# Designing a minibinder against a DUF1659 protein

The target was a DUF1659 domain-containing protein from *Desulfosporosinus acididurans*, possibly one domain of the full protein.

Target sequence: MPVVASAKDSVMVVTYQIGLTEQGSPKLSQRSFPNIKSTSSDQDVYDVAAALYSLQDYPLISVRRDNRVDLTP

The site combined a helical stretch from Asp44 to Gln56, strand residues including Arg31 and Phe33, and loop residues including Asp9 and Pro34 to Lys37.

Starting binder, 91 residues: SKRRARLKKAAEALKKALEIFHNNVFTPNFDDDADPDDADDADDDDDYSSAATIIAILRPVLGDDFAAAVGKTSSLADLLEPLERFVEEEE

A model of the two together, with the target as the first chain:
């Protein structure tokens, strides 16, 4: 029986630098943005993260998109 | 000015976000009706929706004017018009 994949909302996870540790290493933090439409392009998702973090004083380190899919028979 | 440039960036960021996120609604902080009527349908996980997070990012940029607009709206999309008006008034 073939299963059917049903795309669910994606989550965008942004990593950014909030300072330095006492040892001098970068101190990083993450923030998740759920409820992203599964049909949004990766470019649009990245552009939103970049635009939001251009308003912050924290350097943007990376953007990750977590896609979720339900599989049902 | 730098404030005007930041307001324009904030308005553009909000417009882009509205195109990629399903949930344009944020929960206002209303305690009065919290429990009984909760739909029960639990939103999943909730997340607080990305709207609340986006508002938290925008709030330091905009200050008290934005706090007043948030108190009058119930969705992220409803914030775009006041924000664009703030940009026009600064120019």
């Amino acid at each position: 029986m073939p299963v059917v994949a049903s795309a669910k909302d994606s989550v965008m996870v942004v990593t950014y630098q909030i300072g330095l540790t006492e040892q001098g290493s970068p101190k990083l933090s993450q923030r998740s943005f759920p409820n992203i439409k599964s049909t949004s392009s990766d470019q649009d998702v990245y552009d939103v993260a970049a635009a939001l973090y251009s308003l912050q004083d924290y350097p943007l380190i990376s953007v990750r998109r977590d896609n979720r899919v339900d599989l049902t028979p | 000015s730098k404030r005007r440039a930041r307001l324009k960036k904030a308005a553009e960021a909000l417009k882009k976000a509205l195109e990629i996120f399903h949930n344009n609604v944020f929960t206002p902080n209303f305690d009065d009706d919290a429990d009984p009527d909760d739909a029960d349908d639990a939103d999943d996980d909730d997340d607080y929706s990305s709207a609340a997070t986006i508002i938290a990012i925008l709030r330091p940029v905009l200050g008290d004017d934005f706090a007043a607009a948030v108190g009058k709206t119930s969705s992220l999309a409803d914030l775009l018009e006041p924000l664009e008006r703030f940009v026009e008034e600064e120019e």

All structures and binding effects here were computed, not measured. Each step made substitutions in the best binder so far, the incumbent, and was compared with it.

## 1. Glu19Arg + Asp46Leu + Leu58Met

These substitutions were predicted to tighten binding. In the binder's first helix, Glu19 had only grazed the target's Lys37 and Ser40, whereas the positively charged Arg19 formed a salt bridge with target Asp44. Binder loop position 46 made no lasting contact either way, and Met58 in the third helix only brushed the target. The salt bridge was a plausible cause, though not isolated. All three were carried forward.

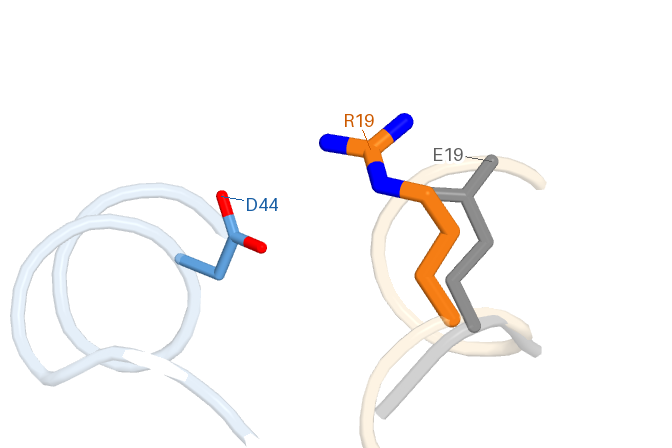
Glu19Arg beside target Asp44, with the old side chain gray, the new one orange and target residues blue. These views use one predicted model apiece and draw its polar contacts as dashes; the description keeps to bonds found in a majority of the models.

## 2. Lys9Asp

Lys9Asp left predicted affinity about the same. The binder's Lys9 had lightly touched target Ser54 and Leu55, and Asp9 still brushed Leu55. Such marginal contact may explain why reversing the charge was tolerated. The incumbent stayed.

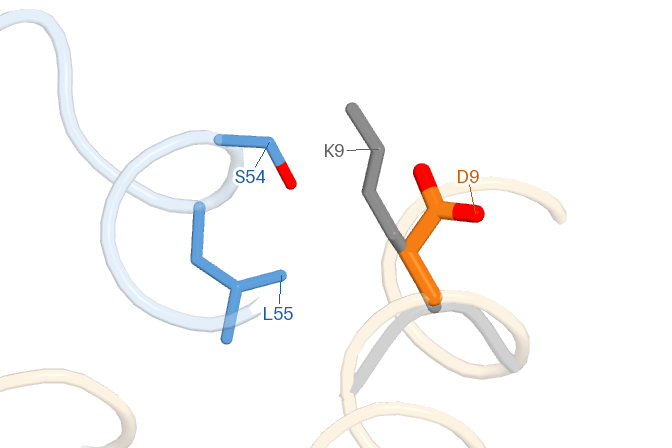
Lys9Asp with target Ser54 and Leu55.

## 3. Ala13Arg

With Ala13Arg, predicted affinity fell sharply. Ala13, in the binder's first helix, had rested against target Ala51 and Leu52, but the variant could not be placed reliably. Arginine was probably too bulky for this close approach, and it was dropped.

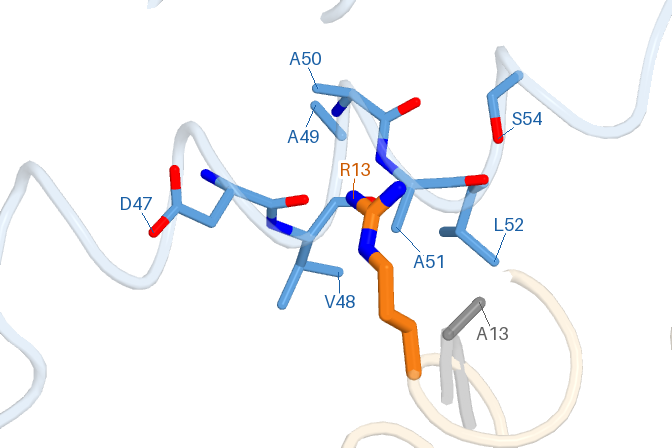
Ala13Arg laid onto the earlier pose, near target Asp47, Val48, Ala51 and Leu52.

## 4. Ala17Asp

Ala17Asp was predicted to bind far more weakly. One helical turn along the binder, Ala17 had just reached target Val48, and with aspartate no dependable complex emerged. Holding a charge against a nonpolar side chain would probably cost favorable contact with water. Alanine stayed.

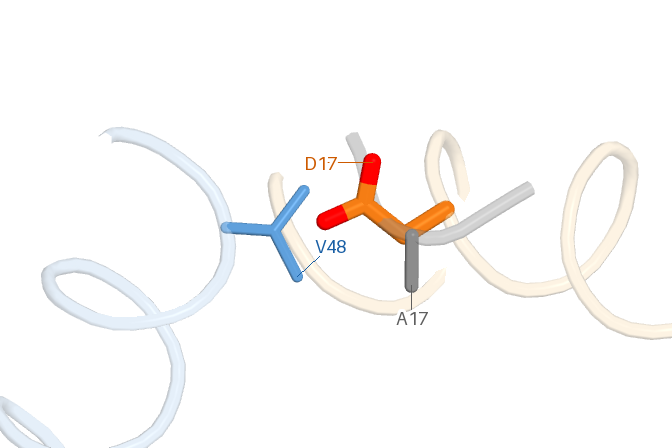
Ala17Asp laid onto the earlier pose, beside target Val48.

## 5. Lys9His + Phe21Tyr + His22Ile

Predicted affinity was lower for this trio, and the binder shifted. Its loop residue Phe21 had lain against target Phe33 and Ile36, while Tyr21 met Val48 instead. The binder's His22 had hydrogen-bonded backbone to backbone with target Asn35, but neither Ile22 nor His9 held a steady contact. New contacts from binder residues 23 to 25 apparently did not compensate, and the incumbent remained.

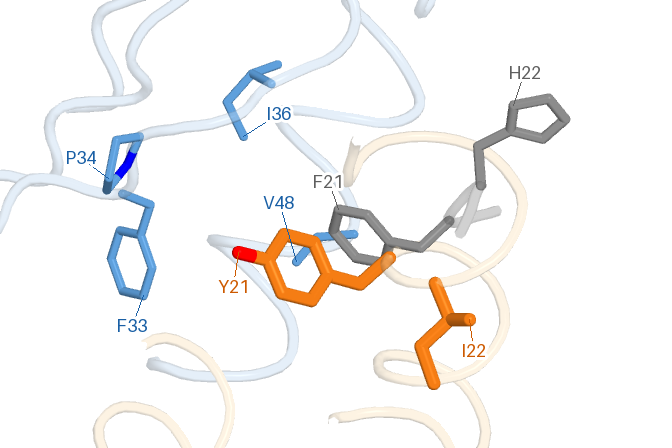
Phe21Tyr + His22Ile, with the old binder laid onto the new pose, near target Phe33, Pro34, Ile36 and Val48.

## 6. Pro60Arg

Pro60Arg raised predicted affinity. Pro60, in the binder's third helix, had made no steady contact, whereas the long arginine reached target Gln56 and hydrogen-bonded to it. Removing a proline may also have steadied the helix. Elsewhere, binder Arg6 gained a hydrogen bond to the backbone of target Leu55, and binder Lys9 one to Ser54, although some packing on Ala51 and Ile36 was lost. This variant became the incumbent.

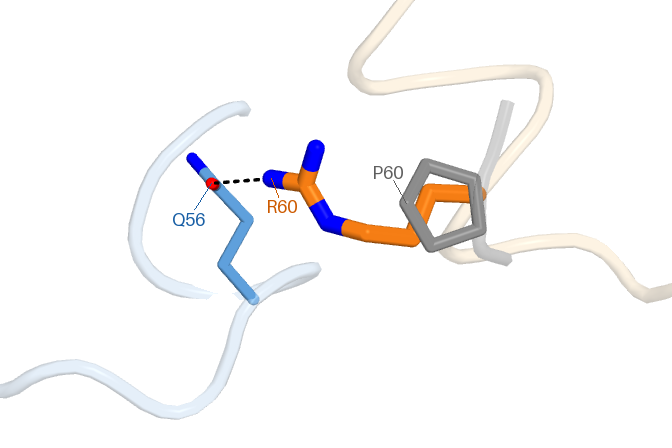
Pro60Arg with target Gln56.

## 7. Arg6Ile + Lys9Arg + Arg19Glu

Together these were expected to hurt binding. The binder's Ile6 could not reproduce arginine's hydrogen bond to target Leu55, though Arg9 still bonded to Ser54. Binder Glu19 kept a backbone hydrogen bond to target Lys37 but lost the Asp44 salt bridge, and binder Lys16 lost its bridge to Asp47. Weaker charge pairing plausibly contributed. None was retained.

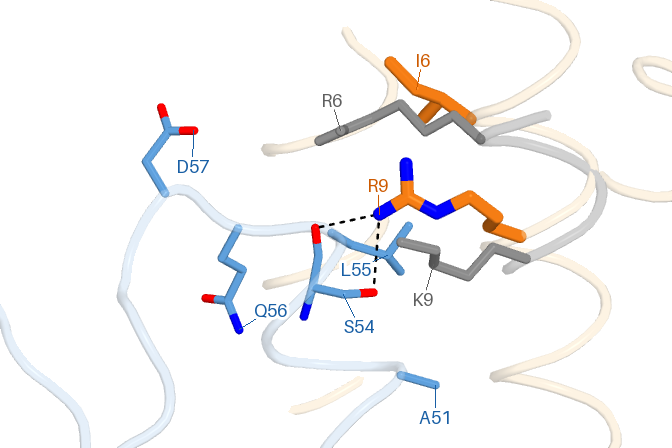
Lys9Arg and Arg6Ile near target Ser54, Leu55 and Gln56.

## 8. Ala13Glu + Ile20Val

This pair was predicted to bind much more weakly. Replacing the binder's small Ala13 with glutamate put a negative charge near target Asp47. Binder Val20 preserved most of isoleucine's contacts, including packing on target Asp44, Val45 and Val48. Repulsion at position 13 was therefore the likelier culprit, although the substitutions were not separated. Both were discarded.

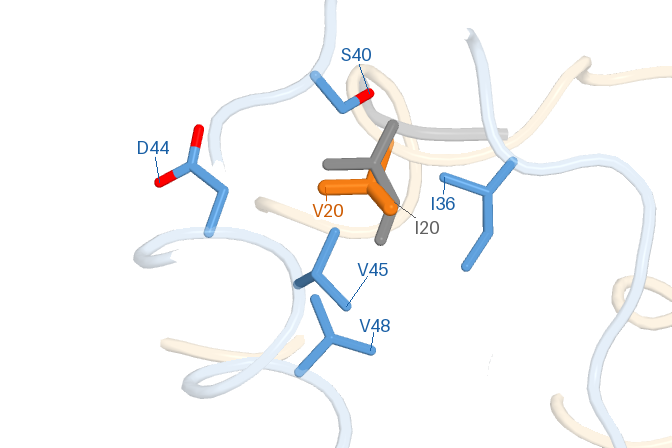
Ile20Val among target Ile36, Ser40, Asp44, Val45 and Val48.

## 9. Lys9Met + Ala10Leu + Arg19Asn

Predicted affinity dropped steeply with these substitutions. The binder's Met9 lacked lysine's hydrogen bond to target Ser54, while Leu10 lay against target Leu55 as alanine had. Neutral Asn19 kept its backbone bond to target Lys37 but could not form the Asp44 salt bridge. Those losses may have mattered, but did not clearly explain so large a fall. The incumbent stood.

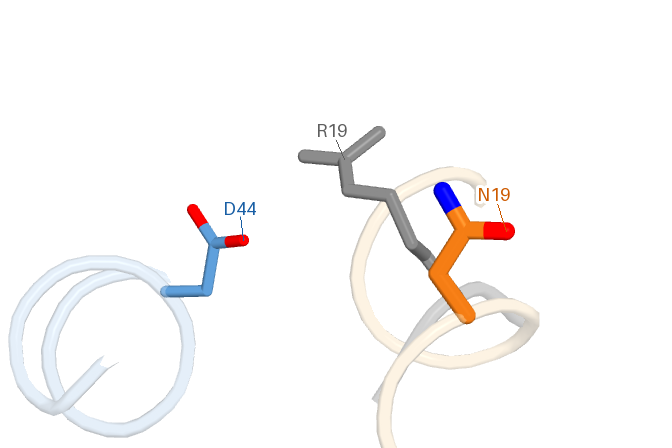
Arg19Asn beside target Asp44.

## 10. Phe21His

Phe21His was expected to hurt binding severely. The binder's Phe21 had nestled against target Phe33, Pro34, Asn35 and Ile36, whereas the histidine variant had no trustworthy placement. A smaller, more polar ring probably suited this largely hydrophobic patch poorly. Phenylalanine stayed.

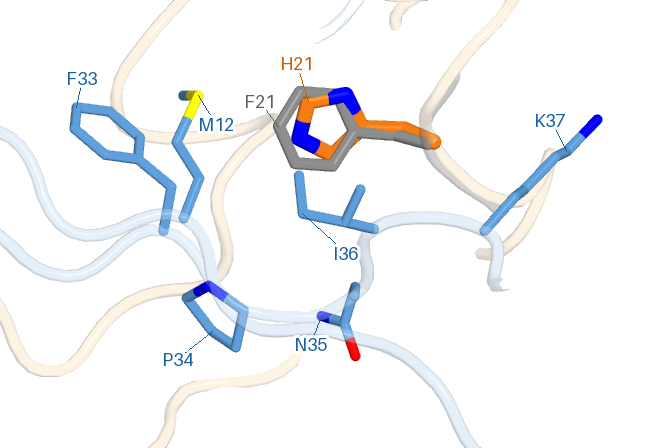
Phe21His with target Met12 and Phe33 to Lys37.

## 11. Phe21Gly + Ser50Glu

Predicted affinity was far lower for this pair, and the model found no convincing complex. Glycine removed the binder's ring at position 21 altogether. Ser50, in its third helix, had touched target Phe33 and hydrogen-bonded to the Pro34 backbone, where a larger, charged glutamate might fit badly. Either could have been responsible, and neither was kept.

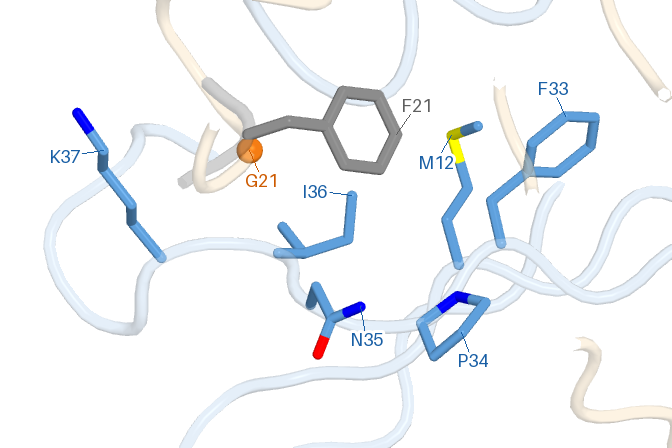
Phe21Gly with target Met12 and Phe33 to Lys37.

## 12. His22Ser

His22Ser was predicted to weaken binding. Like histidine, the binder's Ser22 hydrogen-bonded to target Asp9 and Asn35, and it added a bond to the Asn35 backbone. However, it no longer leaned on target Lys37, and binder Lys16 lost its salt bridge to Asp47. In this setting, the losses seemingly outweighed the gain. The incumbent was unchanged.

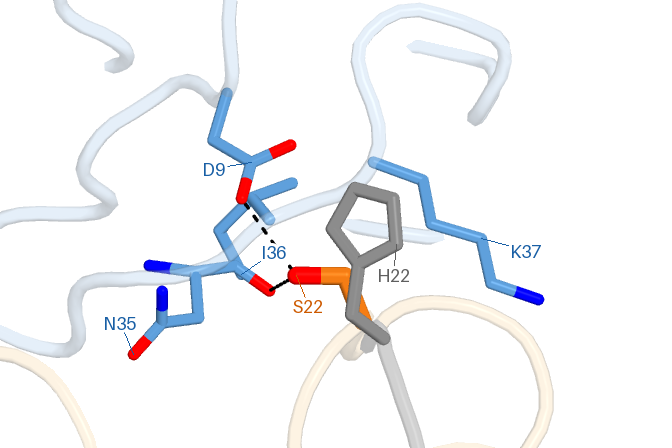
His22Ser with target Asp9, Asn35, Ile36 and Lys37.

## 13. Ile20Met + His22Ser

This combination was predicted to bind more tightly. The binder's Met20 kept isoleucine's backbone bonds to target Lys37 and Ser40 and its packing on Ser40, Asp44, Val45 and Val48, while also reaching Ile36. Binder Ser22 bonded as in step 12, and binder Thr53 gained a hydrogen bond to target Arg31. Since serine alone had been unfavorable, the gain pointed to methionine, whose flexible, unbranched chain may have filled the space better. Both were carried forward.

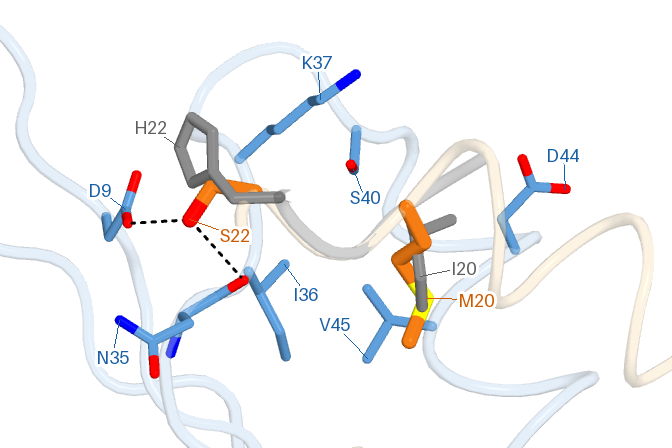
Ile20Met + His22Ser with target Asp9, Asn35 to Lys37, Ser40, Asp44 and Val45.

## 14. Arg6Leu + Met20Ser

Predicted affinity fell a long way with these two, and the binder's placement became uncertain. Its Leu6 could not supply arginine's hydrogen bond to target Leu55. Its small, polar Ser20 probably could not replace methionine against target Ile36, Val45 and Val48. Both were rejected.

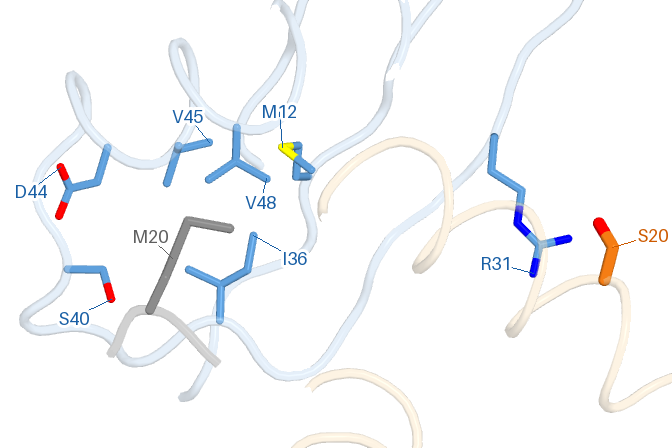
Met20Ser laid onto the earlier pose, near target Ile36, Ser40, Asp44, Val45 and Val48.

## 15. Met20Ile + Thr53Ile + Ile57Phe

These substitutions were predicted to weaken binding greatly. The binder's Ile20 touched the same residues as methionine, and its Phe57 added target Leu52 and Tyr53 to the existing Gln56 contact. However, binder Ile53 lacked threonine's hydroxyl and lost the hydrogen bond to target Arg31, while binder Lys9 lost its bond to Ser54. Extra hydrophobic contact did not ensure a better fit, and the size of the decline remained unexplained. The incumbent held.

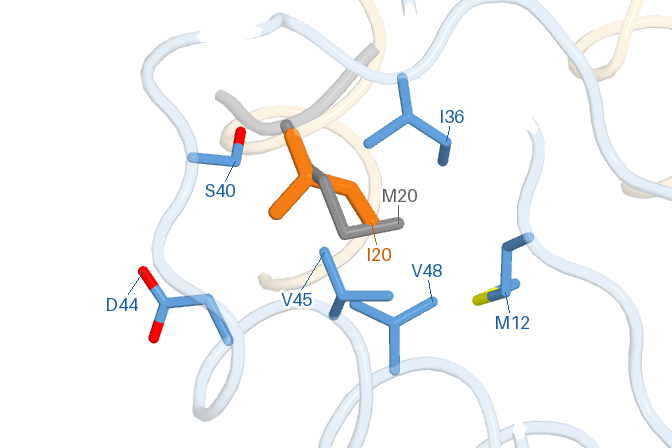
Met20Ile among target Met12, Ile36, Ser40, Asp44, Val45 and Val48.

## 16. Lys16Tyr + Ser50Val

Predicted affinity was much lower with this pair, which gave no reliable complex. The binder's Lys16 had lain along target Asp44 and formed a salt bridge with Asp47, something neutral tyrosine could not do. Binder Val50 lacked serine's hydroxyl, the likely donor to the target's Pro34 backbone. Either loss could have mattered, and neither substitution was adopted.

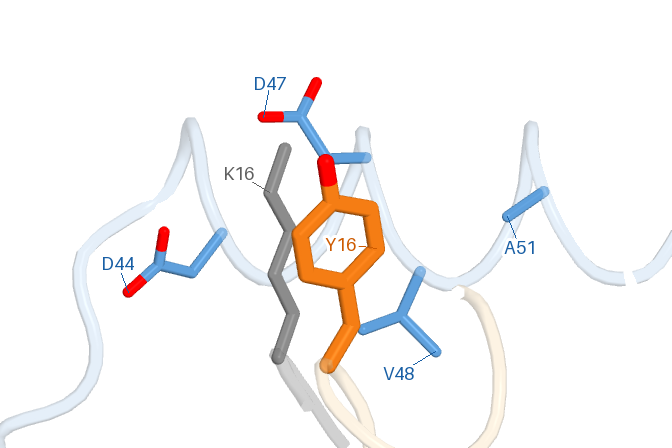
Lys16Tyr near target Asp44, Asp47, Val48 and Ala51.

## The resulting design

The best design came from step 13 and carried Glu19Arg + Ile20Met + His22Ser + Asp46Leu + Leu58Met + Pro60Arg. It was predicted to bind far more tightly than the starting binder, with a confidently modelled interface.

Final sequence: SKRRARLKKAAEALKKALRMFSNNVFTPNFDDDADPDDADDADDDLDYSSAATIIAIMRRVLGDDFAAAVGKTSSLADLLEPLERFVEEEE

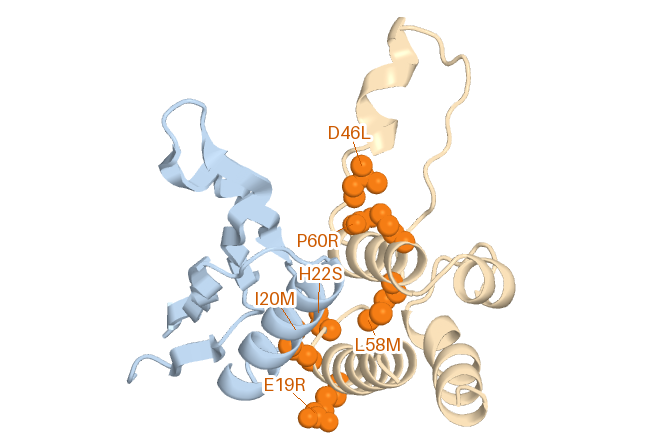
The final complex, with the target pale blue, the binder pale orange and side chains that differ from the start as orange spheres.

## What this target wants from a binder

The predictions favored a hydrophobic center: binder Met20 against target Ile36, Val45 and Val48, and binder Phe21 against Phe33 to Ile36. Binder positions 13 and 17, facing the target's helix, did best as alanine.

Around this center, the favored design paired binder Lys16 and Arg19 with target Asp47 and Asp44. Hydrogen bonds ran from binder Arg6, Ser50, Thr53 and Arg60 to target Leu55, Pro34, Arg31 and Gln56, respectively. Of these residues, only Arg60 was tested alone. Binder position 22 suited a polar residue able to reach target Asp9, with serine succeeding only alongside Met20.

The predictions argued against large or charged residues at binder position 13, a negative charge at 17, and a polar ring at 21. Less certainly, they disfavored shrinking position 20, removing the positive charges at 16 and 19, or trading hydrogen-bonding side chains for hydrophobic ones.